# Editing a nanobody against an AraC family regulator

The starting design is a 123-residue nanobody modelled against an AraC family transcriptional regulator from Gammaproteobacteria, possibly just one domain of that protein.

Target sequence: MQNPVFHELPPLLIAGLREPLDDQSAKTIPLLWKKFAPYLGNIPCQKGRDAYGLCVKSNDSSNGLYYYMAGCEVSEFVDLPKDLSPLIVPAHKYVVFQHTKHISKIRETIDYVFDKWLPESGKQHNPQSIHFFERYTEDYNPETGFGGTEIWLPII

Starting nanobody: QVKLEESGGGSVQAGGSLRLSCAASGHTSNIRAMGWFRQVPGKEREGVARITTDSSFIWYADSVRDRFTISQDNAKNTVYLQMNSLKLEDTAIYYCTLSERSSYIFDTEDLVWGQGTQVTVSS

Folding the sequences together gives this model.
């Protein structure tokens, strides 16, 4: 695994499709991305073409409610398509990991981050609003399933 | 080589409470999450509650939200399920589960399963 890189980001404005996280999410998240894909390039005020997969704690105060959002960054929330939801990701400090294997192995990278790197790092996960997110850059090739794939872990 | 042992099951009247415990033994250094499933005879197992060892992720099924509370004692590698306001439909075999992978929040493959403990709620 390549050495991770540290970043601080200001708040991110994300527009996307969301679904609750549950026991079936490994099977349903790929379907969510198929559903979201036509919106890329077609969202008012879309900022770039990077795609974001976010594991988010619900603000509804219910214990154990988390959702996954497949989305993209926007510069502002204007005239969002009916099915898309807005999300504001607060400013955070992150550690960023490159996923270099095929996308079907993304859970191995997630497991490495949480189960091996984090306990040995001396850093502390900051799970207040975002558990973590995936970022898919323009180097990601959906035909091959390789490249341009990052895991962003919020830290204190 | 990790083993799970459930305890605390039994019979209780509707509206009552029970507390289940599940202790992990053997190779426990890689525990990342523990939780509970239940099974009514003739139906599929369903998730009840799950907790990561650092408590950063806690999940409940809608049917038990606000009535059941999952908690843990990491020094003892033990997870608890406090079940309050029990209903007839809570009657099931309750299984403790354990994962050595943090990605279990997306996928329940590769869980370690306990033997199960019966909970019976009567009117």
């Amino acid at each position: 695994m390549q050495n991770p890189v540290f970043h601080e980001l200001p708040p991110l404005l994300i527009a996307g499709l969301r679904e609750p996280l549950d026991d079936q999410s490994a099977k349903t998240i790929p379907l969510l991305w198929k559903k979201f894909a036509p919106y890329l390039g077609n969202i008012p005020c879309q900022k770039g073409r990077d795609a974001y997969g976010l594991c988010v704690k619900s603000n509804d105060s219910s214990n154990g409610l988390y959702y996954y959002m497949a989305g993209c960054e926007v510069s502002e929330f204007v005239d969002l398509p009916k099915d898309l939801s807005p999300l504001i990701v607060p400013a955070h400090k992150y550690v960023v990991f490159q996923h270099t294997k095929h996308i079907s192995k993304i859970r191995e990278t997630i497991d490495y981050v949480f189960d091996k790197w984090l306990p040995e790092s001396g850093k502390q996960h900051n799970p207040q609003s975002i558990h973590f997110f995936e970022r898919y850059t323009e180097d990601y090739n959906p035909e091959t399933g390789f490249g341009g794939t990052e895991i962003w872990l919020p830290i204190i | 080589q990790v083993k799970l042992e459930e305890s605390g099951g039994g019979s209780v009247q509707a509206g009552g409470s029970l507390r289940l415990s599940c202790a992990a033994s053997g190779h426990t250094s890689n525990i990342r999450a523990m939780g509970w499933f239940r099974q009514v005879p003739g139906k599929e197992r369903e998730g009840v509650a799950r907790i990561t060892t650092d408590s950063s992720f806690i999940w409940y099924a809608d049917s038990v939200r606000d009535r059941f509370t999952i908690s843990q004692d990491n020094a003892k590698n033990t997870v608890y399920l406090q079940m309050n306001s029990l209903k007839l439909e809570d009657t099931a075999i309750y299984y403790c589960t354990l994962s050595e992978r943090s990605s279990y929040i997306f996928d329940t493959e590769d869980l370690v399963w306990g033997q199960g403990t019966q909970v019976t709620v009567s009117s």

Numbering runs sequentially along each chain, with no antibody scheme. Every structure and outcome here is a computed estimate, and none has been measured.

The binder's CDR1 and CDR3 lie against a target helix carrying R107, D111, F114 and D115. Binder R32, R101 and D107 form salt bridges with target D115, D111 and R107, respectively, while binder S102 and S103 add hydrogen bonds. Binder F106 rests on target L21, I29 and F132. CDR2 meets target Y66 and P127, and the framework reaches target N63 and L65. All edits are to the binder.

## R32Y

Is binding better after R32Y, or not?

Not in the prediction, where it is worse than the starting design. R32 in CDR1 pairs with the charge of target D115 and hydrogen bonds to its backbone. Tyrosine is neutral and stiffer, so probably cannot do the same, and the variant has no dependable pose.

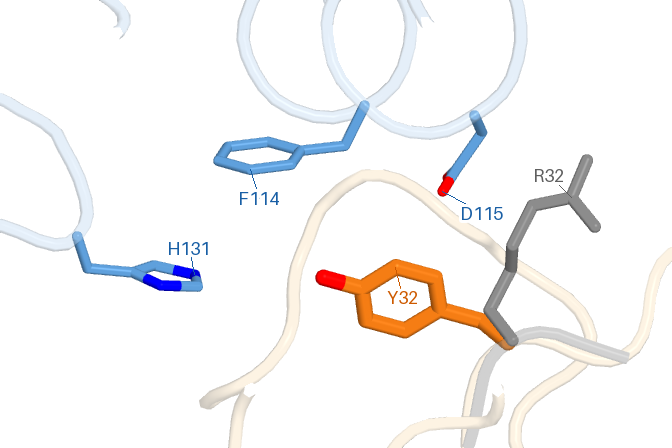
R32Y, laid onto the earlier pose, with the old side chain gray, the new one orange and target F114, D115 and H131 blue. Only one of the repeated predictions is pictured each time, with dashes for its possible hydrogen bonds; the text goes by what most predictions agree on, which may be fewer bonds.

## S103V

Say we engineer S103V into the binder. Gain, loss, or no real change?

A predicted loss. S103 in CDR3 lies against target R107 and hydrogen bonds to target D111 through both backbone and side chain. Valine's placement is uncertain, but it trades the hydroxyl for a greasy branch, which likely suits an acidic neighbour poorly.

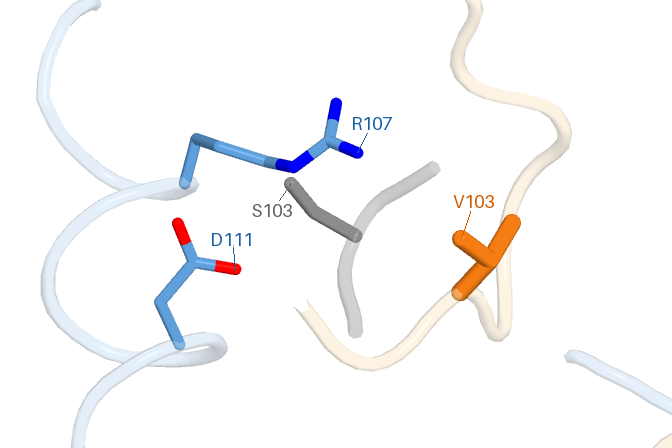
S103V beside target R107 and D111.

## R101N and S102T

Should the variant with R101N and S102T be considered a downgrade from the best design so far?

Yes, a predicted downgrade, with no reliable pose. In CDR3, R101 forms a salt bridge with target D111, though it also sits near the like charge of target R107. S102 hydrogen bonds to target D111 and D115 and touches F114. Asparagine gives up the charge, and threonine's extra methyl may crowd the helix. Either could be responsible.

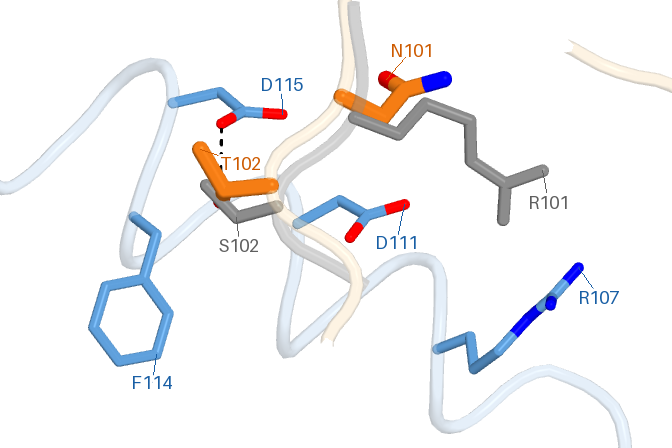
R101N and S102T with target R107, D111, F114 and D115.

## I58V

Does the I58V variant hold on to the target more tightly?

Seemingly not; its modelled grip stays similar. I58 in CDR2 only grazes target N63, G64 and Y66, and valine still brushes the latter two. The lost carbon apparently does little at the interface. The starting design remains the best design so far.

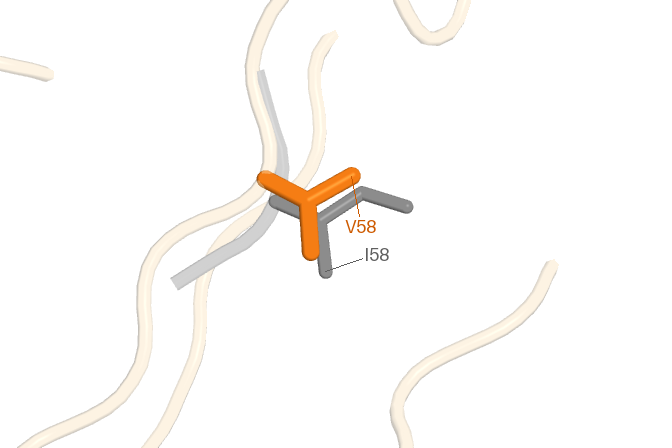
I58V, with no target residue close enough to draw.

## S102L

Would S102L be a gain or a loss for binding?

A loss, as computed. Leucine lacks the hydroxyl that binder S102 offers target D115, and needs more room against the helix. No clear pose emerges, which suggests that this spot needs something small and polar, despite the hydrophobic target F114 next door.

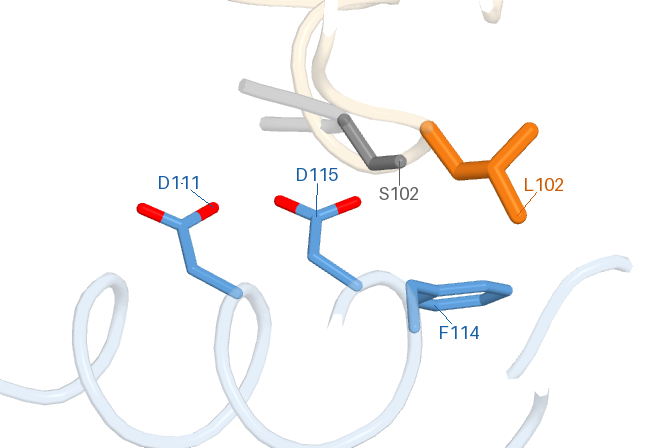
S102L with target D111, F114 and D115.

## E100R and S103K

What consequence do E100R and S103K together have for binding?

Predicted binding becomes weaker. E100 in CDR3 only skims target D115, whereas S103 hydrogen bonds to target D111. Positive charges might seem a match for these aspartates, yet the variant finds no convincing fit. A long lysine may be unable to replace serine's close bond, though the two edits cannot be separated.

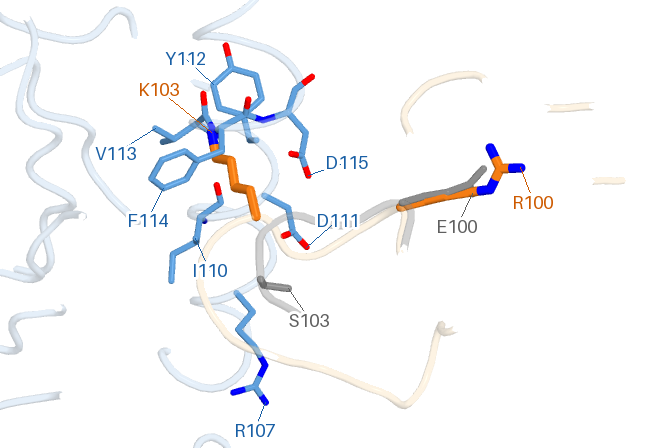
E100R and S103K, laid onto the earlier pose, with target residues including R107, D111 and D115.

## R32H

Is binding better after R32H, or not?

It is predicted to be worse, and the pose is in doubt. Histidine is shorter than arginine and mostly uncharged at neutral pH. As with tyrosine, a ring seems a poor substitute for a long, positive side chain reaching target D115.

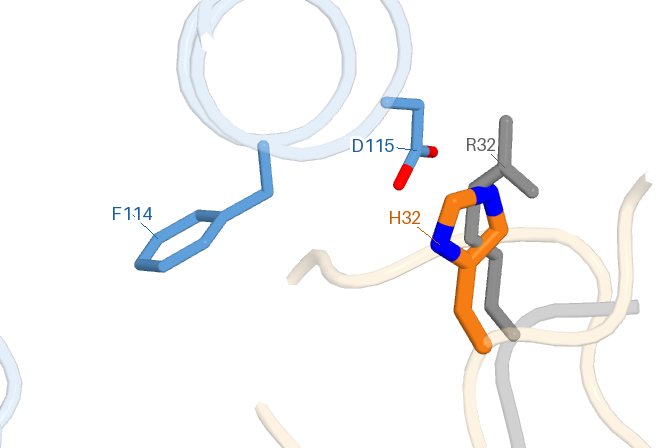
R32H near target F114 and D115.

## F106N and D107E

Say we introduce F106N and D107E. Gain, loss, or no real change?

Loss, according to the model. In CDR3, F106 covers target L21, I29 and F132 and shares a backbone hydrogen bond with target A26, while binder D107 pairs with target R107. Asparagine offers little to a hydrophobic patch, and glutamate keeps the charge but changes its reach. The lost ring is a plausible cause, though neither edit is tested alone and the pose is unresolved.

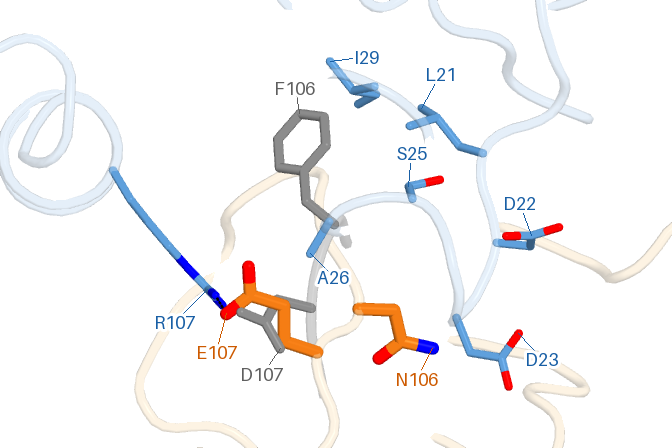
F106N and D107E with target residues including L21, A26, I29 and R107.

## R32K and R50Y

Is the variant with R32K and R50Y a downgrade?

Yes, by the prediction, and it cannot be placed reliably. Lysine keeps a positive charge for target D115 but lacks arginine's broad hydrogen-bonding tip. R50 in CDR2 only lightly touches target D22 and D23, yet tyrosine removes a positive charge near those acids. Either change may matter.

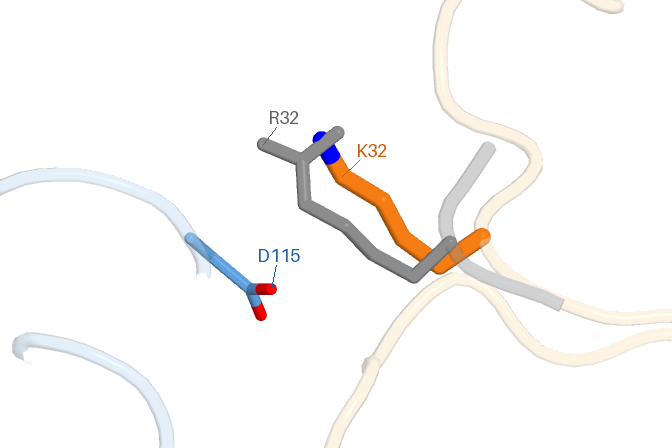
R32K beside target D115.

## S55G

Does the S55G variant hold on more tightly?

Seemingly not; the predicted grip is about the same. Neither serine nor glycine at this CDR2 position makes lasting contact with the target, and any added flexibility has no evident effect. The edit is not kept.

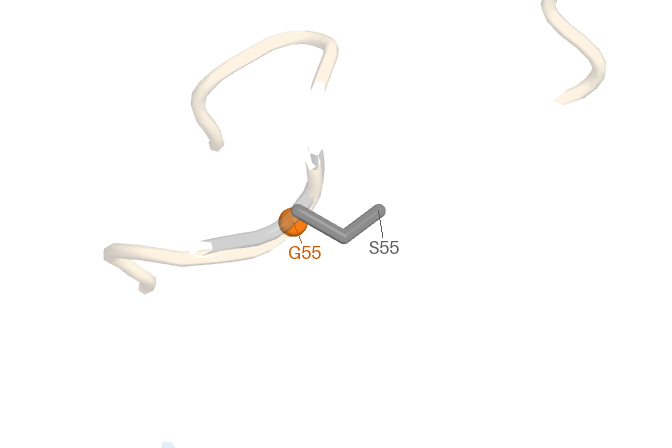
S55G, with no target residue within drawing range.

## E100D

Would E100D be a gain or a loss?

A large predicted gain, and the variant becomes the best design so far. The contacts at this position do not explain it, since aspartate, like glutamate, only skims target D115. The new contacts are in the framework: binder Y60 gains a backbone hydrogen bond with target G64, and binder R65 now rests against target N63. Perhaps the shorter acid lets CDR3 settle differently and reseats the whole nanobody.

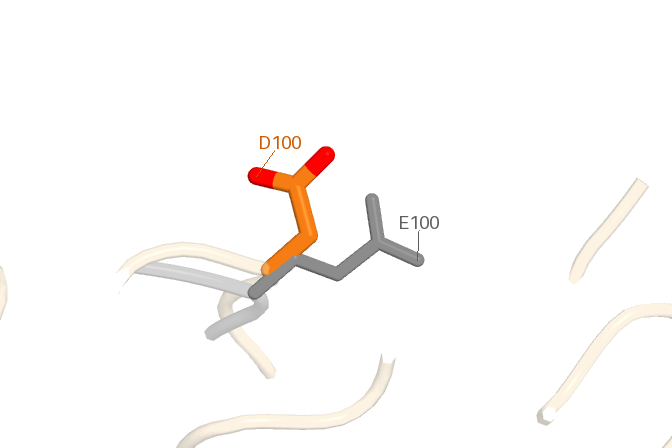
E100D, with no target residue near enough to show.

## D100K and S102R

What do D100K and S102R together do to binding?

Computed binding becomes much weaker than in the E100D design, with no trustworthy pose. Lysine reverses the charge of binder D100, at the fringe of target D115. Arginine replaces the serine that bonds to D115 and touches target F114. Its bulk may outweigh any attraction, in keeping with the leucine result, but the charge reversal could also contribute.

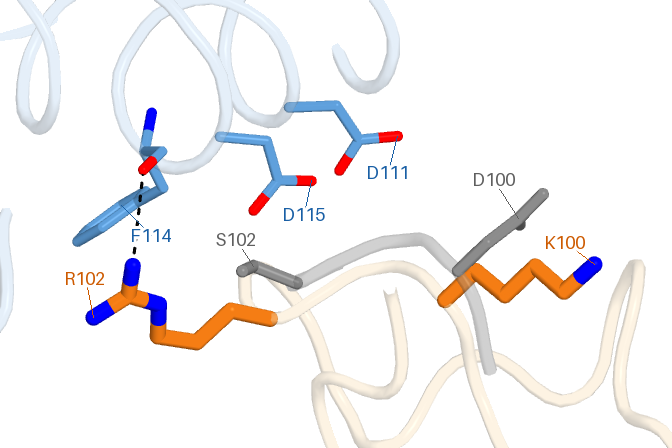
D100K and S102R with target D111, F114 and D115.

## D54N and S56D

Is binding better after D54N and S56D, or not?

Better, yes, in the prediction. Both edits join E100D in the best design so far. In CDR2, S56 only grazes target Y66, H125, P127 and H131, whereas D56 hydrogen bonds to H125 and nestles against it and P127. A carboxylate is a good acceptor for histidine. Binder I58 also gains a backbone hydrogen bond to target Y66, while binder D107 loses contact with target A26.

Position 54 has no persistent target contact either way. That makes S56D the likelier cause, although D54N may help by removing a neighbouring negative charge.

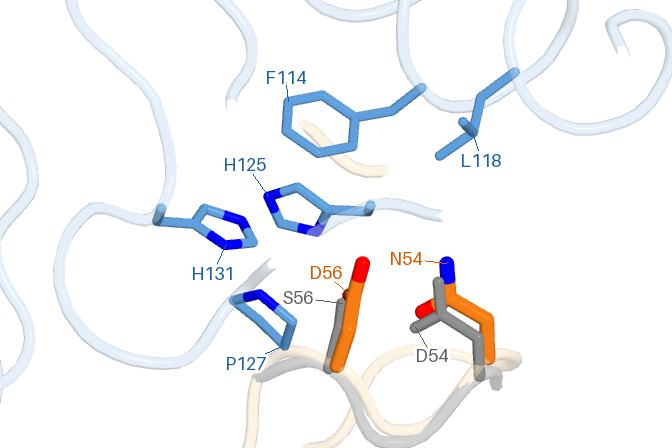
D54N and S56D with target F114, L118, H125, P127 and H131.

## F57E and D107G

Say we make F57E and D107G. Gain, loss, or no real change?

A large predicted loss. F57 in CDR2 lies against target Y66 and H131, and glutamate puts a charge where that ring was. Glycine at binder position 107 cannot form the salt bridge with target R107. The pose becomes uncertain, and the blame cannot be divided.

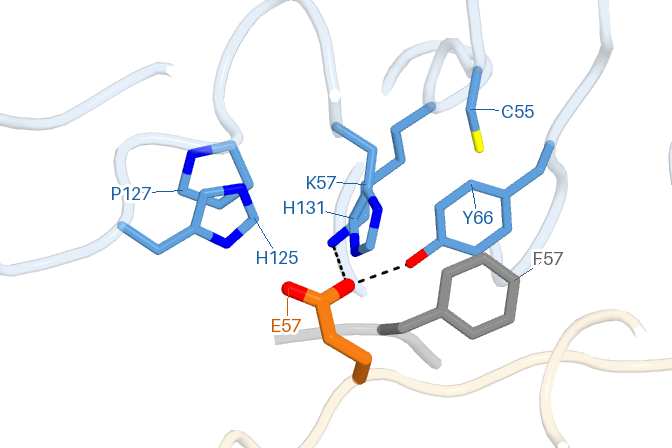
F57E with target residues including Y66 and H131.

## R32A and F57I

Should the variant with R32A and F57I count as a downgrade?

Yes, a steep one as modelled, with no settled pose. In the best design so far, binder R32 rests on target D115 without a steady salt bridge, and alanine is probably too short to keep that contact. Isoleucine stays hydrophobic but lacks the flat face that F57 presents to target Y66 and H131. Both could contribute.

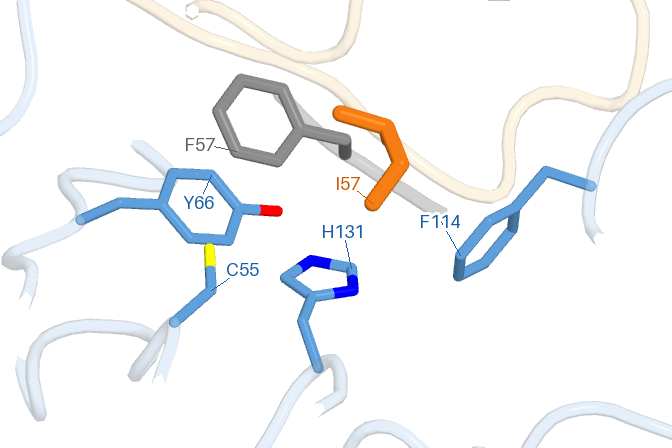
F57I with target C55, Y66, F114 and H131.

## D56S and R101N

Does the variant with D56S and R101N hold on more tightly?

Seemingly not; its predicted grip loosens greatly. Back as serine, binder position 56 loses its hold on target H125 and P127 and only brushes Y66, F114 and H131. The backbone hydrogen bond from binder I58 to target Y66 also goes, as does the bond from binder R65 to the backbone of target N63. Binder N101 still touches target D111, as arginine does, but without the charge. These losses support a role for D56, though R101N may share the cost.

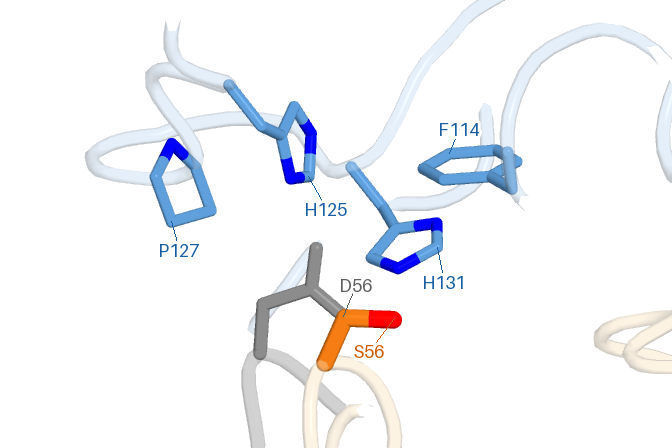
D56S with target F114, H125, P127 and H131.

## I58T and S102F

Would I58T with S102F be a gain or a loss?

A large computed loss, leaving the pose unclear. Binder I58 bonds to target Y66 through its backbone, which threonine could in principle still do. Phenylalanine removes the S102 hydroxyl that bonds to target D115 and adds a large ring. Earlier trials make S102F the stronger suspect, without clearing I58T.

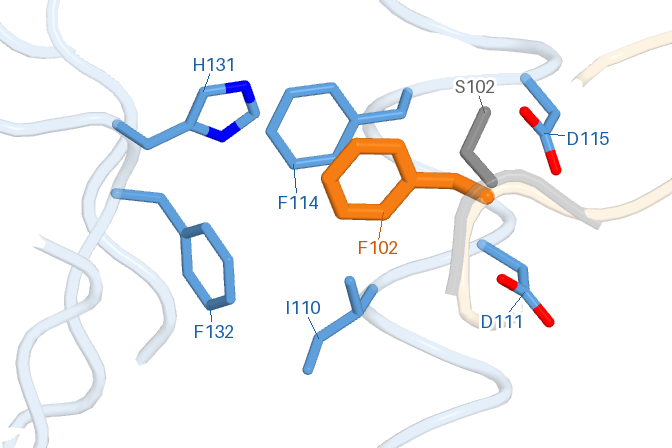
S102F with target residues including D111, F114 and D115.

## The final design

The best design overall carries D54N, S56D and E100D. It is predicted to bind far better than the start, with moderate confidence in the modelled interface.

Final nanobody: QVKLEESGGGSVQAGGSLRLSCAASGHTSNIRAMGWFRQVPGKEREGVARITTNSDFIWYADSVRDRFTISQDNAKNTVYLQMNSLKLEDTAIYYCTLSDRSSYIFDTEDLVWGQGTQVTVSS

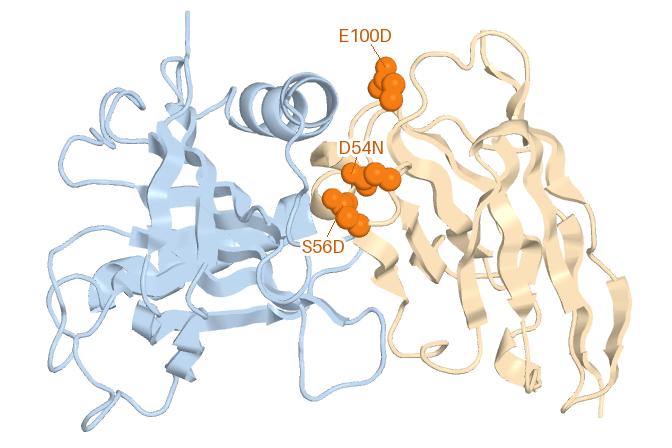
The whole final complex, with the target pale blue, the binder pale orange and the changed side chains as orange spheres.

## What does this target want from a binder?

Along the target helix, the predictions favor serines at binder positions 102 and 103, hydrogen bonding to target D115 and D111. Arginines at binder positions 32 and 101 lie against those same acids, and binder D107 pairs with target R107. Binder position 100 does best as aspartate, for reasons its contacts leave open.

They also favor aromatic rings at binder F57, against target Y66 and H131, and F106, which ends up against target I29, Y68, R107 and F132. Aspartate at binder position 56 suits target H125. The evidence for these, and for binder R101 and D107, comes from paired edits. Binder I58, Y60 and R65 hold target N63 to Y66, partly through backbone bonds, and binder G47 and W59 reach the target's L21 to D23 loop.

The predictions argue against replacing binder R32, enlarging either CDR3 serine or giving up the phenylalanines. Long positive side chains at binder positions 100, 102 and 103 fare poorly in the pairs tried, despite the nearby acids. Trimming binder S55 or I58 makes little predicted difference.